The site on this FCP1 homology domain-containing protein from Dyella poses a mixed chemical problem. Aliphatic and aromatic side chains lie among charged and polar ones across helices, strands and loops, so a binder must cover nonpolar surface without burying polar groups unpaired. The binder here is a nanobody. All structures and effects on binding come from a computational model, and none is measured.

Target sequence: MILYLDFDGVLHAEDVALDAQHRPFLRGPGTLFEHADCLATALAPYPQVAIVLSTNWVRVKSFRYAVQRLPLELRRRVIGATWHSRFAVQDELHFWWLHSASRYDQIVGDVSRRRPRWWLALDDDAHGWPASALAHLVHCDSQHGLGEPRALRQLEERLAAQCAARPSAP

Starting nanobody: EVQLVESGGGLVQAGGSLRLSCAASGFTFDDDFDGWYRQAPGKQRVVVASIDGSDNTAYPDSVKGRFTISRDNAKNTVYLQMNSLKPEDTAVYYCAKGSEEYMGRLHWGQGTQVTVSS

Predicted structure:
Amino acid sequence: MILYLDFDGVLHAEDVALDAQHRPFLRGPGTLFEHADCLATALAPYPQVAIVLSTNWVRVKSFRYAVQRLPLELRRRVIGATWHSRFAVQDELHFWWLHSASRYDQIVGDVSRRRPRWWLALDDDAHGWPASALAHLVHCDSQHGLGEPRALRQLEERLAAQCAARPSAP
Amino acid sequence: EVQLVESGGGLVQAGGSLRLSCAASGFTFDDDFDGWYRQAPGKQRVVVASIDGSDNTAYPDSVKGRFTISRDNAKNTVYLQMNSLKPEDTAVYYCAKGSEEYMGRLHWGQGTQVTVSS
């Protein structure tokens, strides 16, 4: 089971910028990663849930940088990201896909490669999500992220349903 | 404050040409992705042109050879040259900009209407 994890608009408010030293900061109120501990608590009952990073922090900073911002309880779950540096050397059509693809397109590209039994995305960006796929999206408010109780409850409900609804082996 | 303002839309006859402009402000660093998208009534917003920080461009087959994206970094402006326009090109056209300054988040303009009459 894989959780696709965005940062901006999920673990803190969406309006993150880089300063002149290329350090990320919030442009408004709040603290970077302020909701990371509540995510760790929500995942605690489900040690089988791995995390794939679906955040621009991987491309803009690096995979290592992004992972190191997470508390240990989340960091140990991380198995990869939707972005890989090898994509930058692929042909123009793959480069177009990576730069023009919606967040949904980026995530399902990774889903098709990893072929998890179950997956959820935790994201504030619903653009490009078809109605048939919304069951996989825990949609956060961009300003409150997981600080909004409805988003956190939806996450907990979706995790419980997916872990309880495990398909029978053929 | 980040702003993207489209202009150059309007009514044009089939086979005609239009040039859309997108003026950007509120960006300090510019190693950016820029794109043009369109949305016809009742349809999803789809990309019709993109340009990256290395000036690599891409287009879907439906517009390839007819549409050209370009930019003028001195003016912070991105252009879409649309030639050989067809009635099926009728849509609201949006520019989008992704900047590393804002962690790659896409910013959108308000849209400009393009109507191609037969």

Residues are numbered sequentially along each chain, without an antibody numbering scheme. Every replacement is in the binder, and each mutant is made from and compared with the reference, the best design so far.

The first mutant combines F33->Q, S50->H and M103->Y. F33 in CDR1 rests on target H99, and S50 in CDR2 has no steady partner. M103 in CDR3 sits among target V16, L18, P24, W57 and V60, its backbone hydrogen-bonded to target N56. If these replacements are made, binding is predicted to be far poorer. No reliable complex emerges. The cluster around M103 may suit a flexible chain better than a rigid phenol, although the replacements cannot be judged separately.

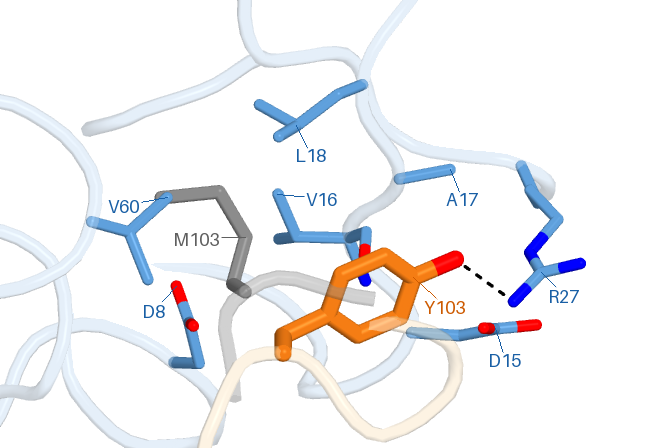
M103->Y near target V16, L18 and V60, with the old side chain gray, the new one orange and target residues blue. Dashes in these pictures mark polar contacts in a single prediction; the description keeps to bonds found in a majority of the models.

L106->K alters a CDR3 leucine that makes no lasting contact with the target. Due to this replacement, the modelled interaction is reinforced. K106 hydrogen-bonds to the backbone of target L98, probably because its long chain brings an amine to a carbonyl that leucine cannot satisfy. This mutant becomes the reference.

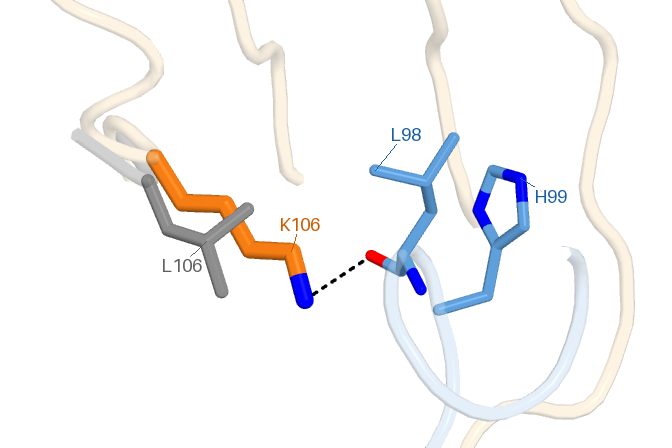
L106->K beside target L98 and H99.

F33->S removes the ring lying against target H99, and K106->Y exchanges the lysine bonded to target L98. This mutant shows greatly reduced predicted binding, and its position on the target is uncertain. Both old residues address the same helical stretch, so changing them together plausibly loosens that side of the interface.

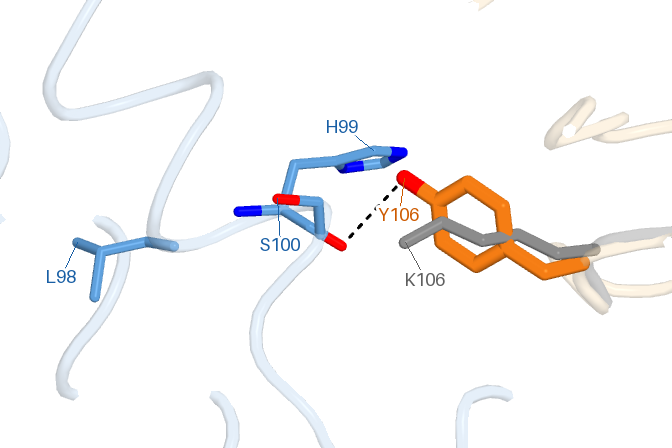
K106->Y beside target L98, H99 and S100.

The binder is next changed in CDR3 by E100->W and G104->Y. E100 leans on target V60, while G104 only grazes target N56, R59 and V60. What follows for predicted binding is severe impairment, with no dependable placement. Two large rings may crowd the target helix, and the loop may need the backbone freedom of glycine.

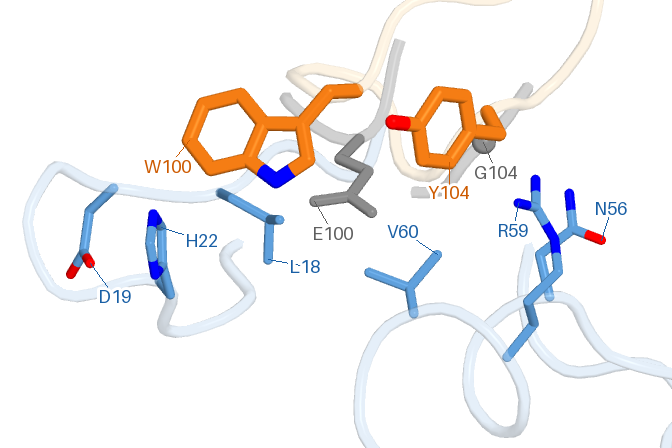
E100->W and G104->Y with target L18, N56, R59 and V60.

F33->D puts a carboxylate in place of the ring on target H99, and Y102->I changes the CDR3 tyrosine that lies against target A17 and R27. If both are made, binding is expected to be much poorer. The model settles on no clear complex, possibly because neither new side chain offers the flat surface of the ring it replaces.

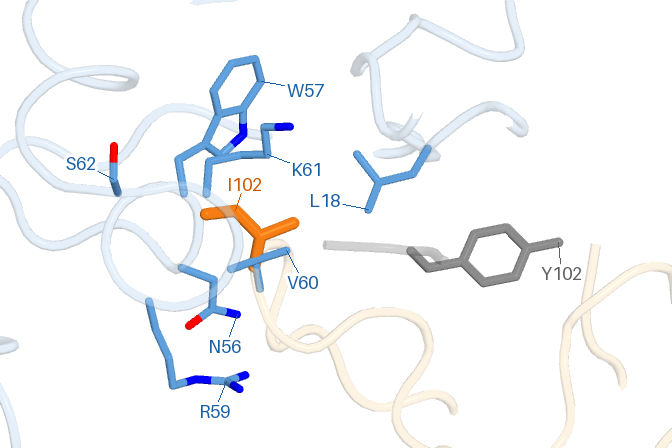
Y102->I overlaid on the reference pose, with target L18, N56, W57 and V60.

Another mutant carries S50->L, E101->W and K106->T. In the reference, S50 touches target H99, E101 in CDR3 shares a backbone hydrogen bond with target L18, and K106 bonds to target L98. Due to these replacements, the computed interaction is badly undermined. New contacts cannot be assigned, but threonine is probably too short to keep the lysine's bond, and the two bulkier residues may add strain.

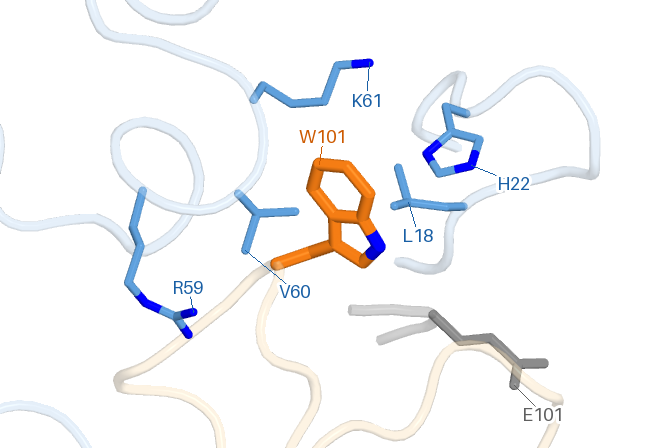
E101->W overlaid on the reference pose, with target L18, H22, R59 and V60.

F29->Y adds a hydroxyl to a CDR1 residue without a regular target contact, and A58->Y enlarges a CDR2 alanine that touches target F95. The mutant shows improved predicted binding, and both replacements enter the reference. Y58 lies against target F95, while Y29 remains unengaged. A broader aromatic contact is the likelier explanation, though neither replacement is tested alone.

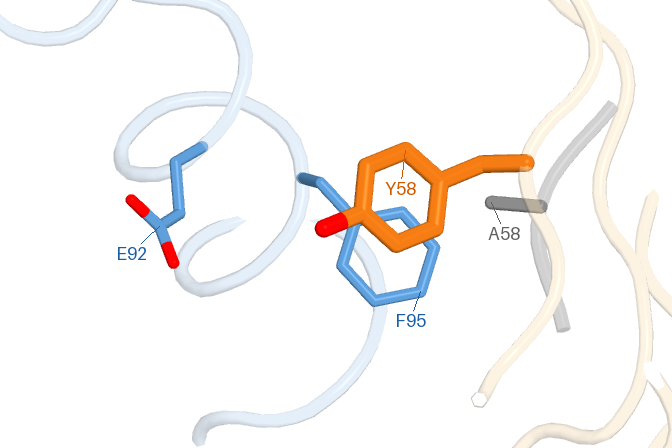
A58->Y beside target E92 and F95.

The binder is changed by E100->V, at the contact with target V60, and M103->E, within the cluster around target L18 and W57. A large impairment of predicted binding follows, and no convincing arrangement is found. Burying a carboxylate among nonpolar side chains is costly, which makes position 103 the more plausible cause.

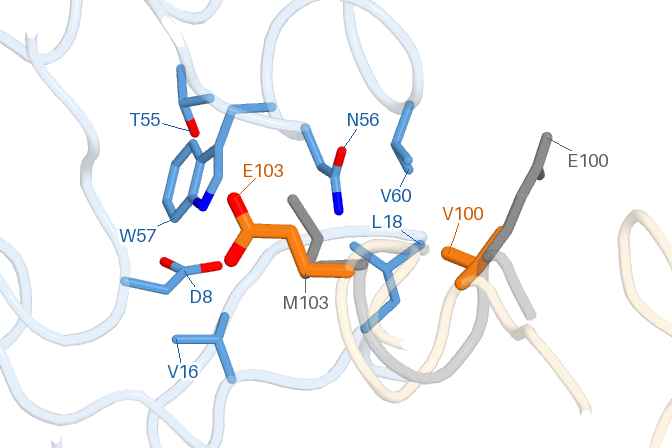
M103->E and E100->V overlaid on the reference pose, with target V16, L18, W57 and V60.

S50->Q lengthens the serine next to target H99, and E101->I changes the residue whose backbone pairs with target L18. If these are made, binding is predicted to be far poorer. Q50 touches target H99 and hydrogen-bonds to its backbone, and I101 keeps the pairing. Salt bridges shift elsewhere: binder D32 loses target R59 to binder E100, and binder R105 trades target D15 for target E14 and D124. The local contacts do not explain the loss, although the rearranged charges may contribute.

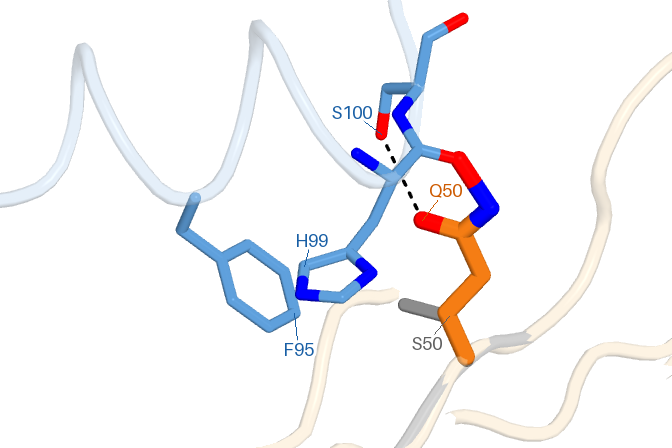
S50->Q with target F95, H99 and S100, the reference binder overlaid on the mutant's pose.

R105->S and K106->H replace adjacent basic residues in CDR3. R105 forms a salt bridge with target D15 and a hydrogen bond to the backbone of target E14, while K106 reaches the backbone of target L98. Due to this pair, the modelled interaction is strongly undermined, leaving the complex ill defined. The shorter side chains probably lack the reach and charge for those bonds.

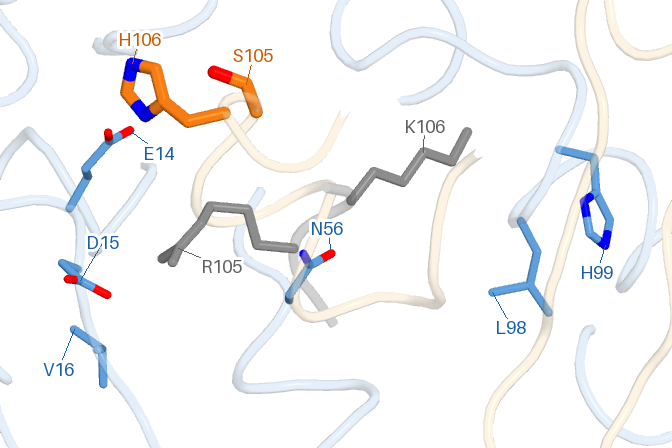
R105->S and K106->H overlaid on the reference pose, with target E14, D15, L98 and H99.

Y102->G removes the ring against target A17 and R27, and R105->T removes the arginine that engages target E14 and D15. This mutant shows sharply reduced predicted binding and cannot be placed reliably. Lost packing, a lost charge pair and a more flexible loop could each play a part.

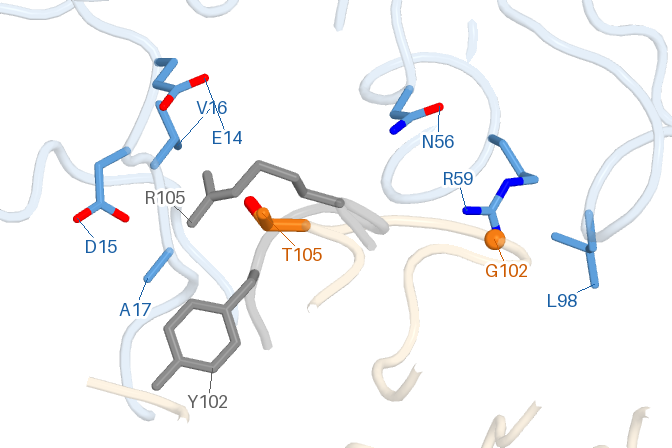
Y102->G and R105->T overlaid on the reference pose, with target E14, D15, V16 and A17.

The binder is changed by Y58->A, which restores the original residue at target F95, and Y102->H, which puts a smaller ring at target A17 and R27. The predicted consequence is a major impairment. A58 still touches target F95, but H102 only brushes target D15, V16 and R27. Thinner packing at both patches is a reasonable explanation.

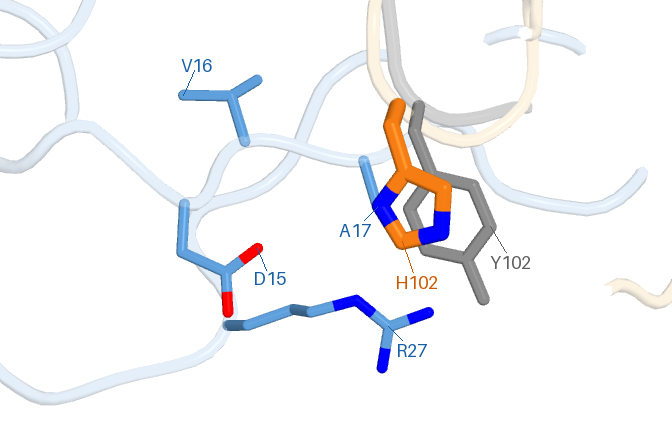
Y102->H beside target D15, V16, A17 and R27.

Y102->V and M103->A shorten two neighbours, one lying on target A17 and R27 and the other within the cluster around target W57. If both are made, binding is expected to be far weaker. No trustworthy structure results, presumably because the small side chains leave much of this surface uncovered.

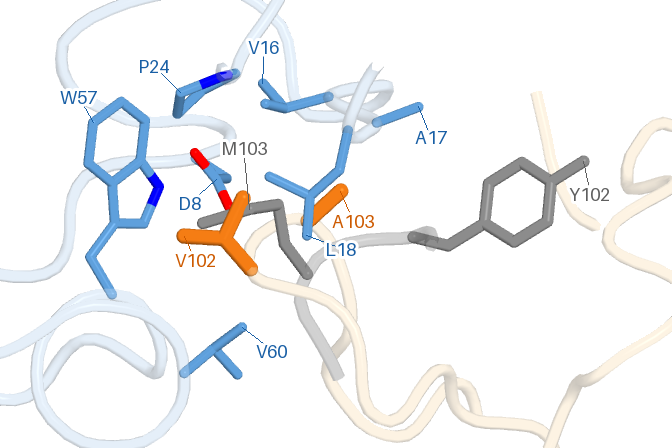
M103->A and Y102->V with target V16, A17, L18, P24, W57 and V60.

D30->S, N56->F and E100->V alter one residue in each CDR. Binder D30 and N56 have no consistent partners, and E100 rests on target V60. Due to these replacements, the computed interaction is reinforced, and all three join the reference. F56 lies against target Q90 and F95, V100 only skims target L18 and V60, and S30 stays unengaged. Binder D52 gains a hydrogen bond to target Q90, while framework Y37 now rests on target H99 and bonds to its side chain instead of its backbone. The added ring is a plausible but unisolated source of the gain. The tolerance of V100 here also points to M103->E as the cause of the earlier loss.

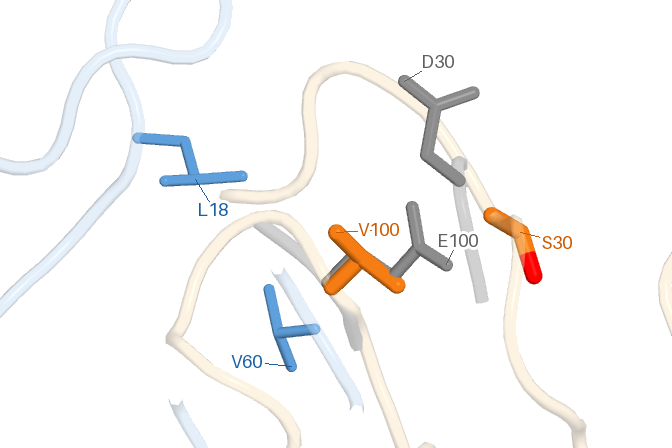
E100->V and D30->S, with target L18 and V60.

G104->R introduces a long, charged side chain where glycine lightly touches target N56, R59 and V60. The mutant shows greatly reduced predicted binding, with no well-defined complex. This single replacement establishes that position 104 is sensitive in the model. Crowding or restricted backbone geometry would fit both this result and the earlier tyrosine mutant.

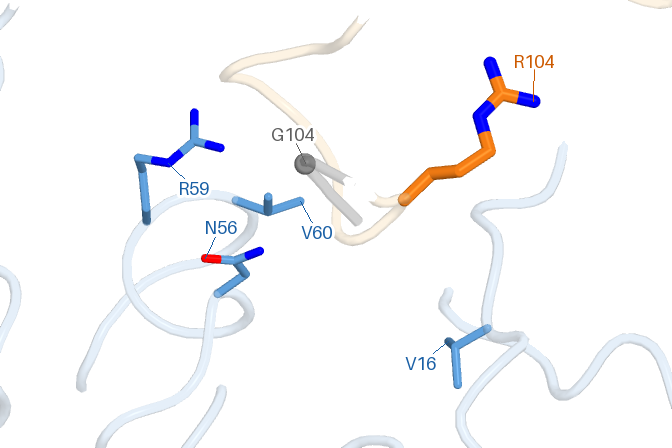
G104->R overlaid on the reference pose, with target V16, N56, R59 and V60.

The binder is changed by D55->G, at a CDR2 position with no stable target contact. No net effect on predicted binding follows, and the reference keeps D55. G55 likewise finds no partner, which suggests a peripheral position. Binder Y29 comes to touch target H22, without evident benefit.

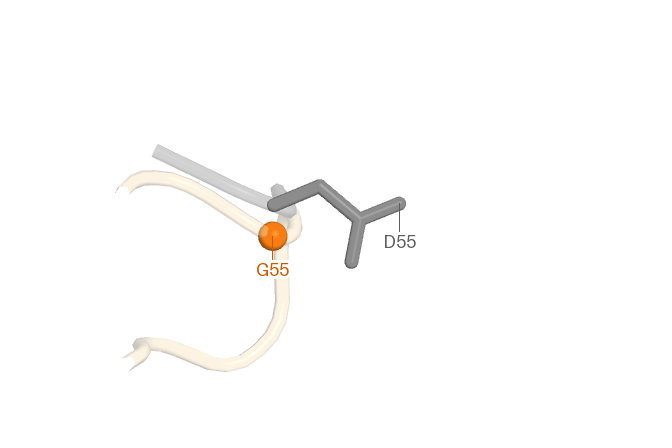
D55->G, with no target residue near enough to be drawn.

Y102->W enlarges the ring on target A17 and R27, and G104->D adds a carboxylate where glycine grazes target N56, R59 and V60. If both are made, binding is predicted to be much poorer. The contacts cannot be resolved. Aromatic, basic and acidic residues at 104 all accompany large losses, suggesting a constraint of space or conformation more than charge, although tryptophan may also fit poorly.

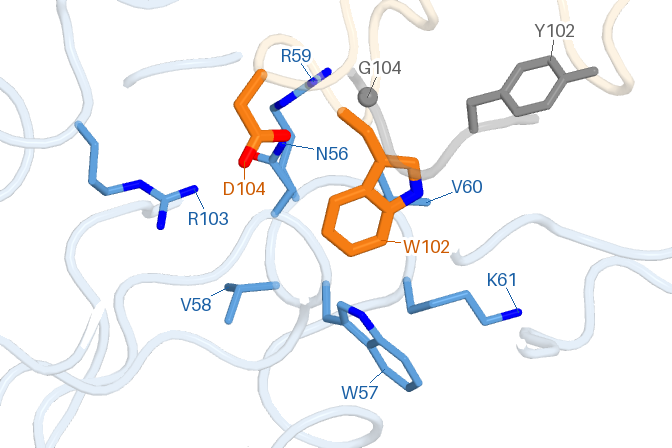
Y102->W and G104->D overlaid on the reference pose, with target N56, W57, R59 and V60.

The best design carries F29->Y, D30->S, N56->F, A58->Y, E100->V and L106->K. It is predicted to bind far better than the starting nanobody, and its interface is modelled with moderate confidence.

Final nanobody: EVQLVESGGGLVQAGGSLRLSCAASGFTYSDDFDGWYRQAPGKQRVVVASIDGSDFTYYPDSVKGRFTISRDNAKNTVYLQMNSLKPEDTAVYYCAKGSVEYMGRKHWGQGTQVTVSS

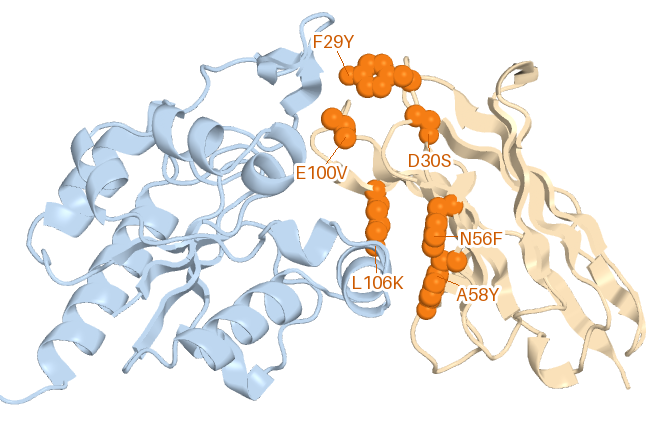
The whole final complex, with the target pale blue, the binder pale orange and side chains that differ from the start as orange spheres.

The predictions favor a CDR3 that places a flexible nonpolar side chain, M103, among target V16, L18, P24, W57 and V60. It is flanked by tyrosine at 102 against target A17 and R27 and by glycine at 104, while the backbone of E101 pairs with target L18. Long basic residues suit positions 105 and 106, reaching target D15 and the backbone of target L98 and H99 respectively.

Outside CDR3, the favored design has aromatic rings at 56 and 58 against target F95 and surrounds target H99 with F33, Y37 and a small S50. Binder D32 and D52 supply polar links to target R59 and Q90. The predictions disfavor adding a side chain at 104. On the less direct evidence of combined replacements, they also disfavor charge, a ring or truncation at 103, substitutes for Y102, polar residues at 33, bulk at 50 and loss of the basic pair at 105 and 106.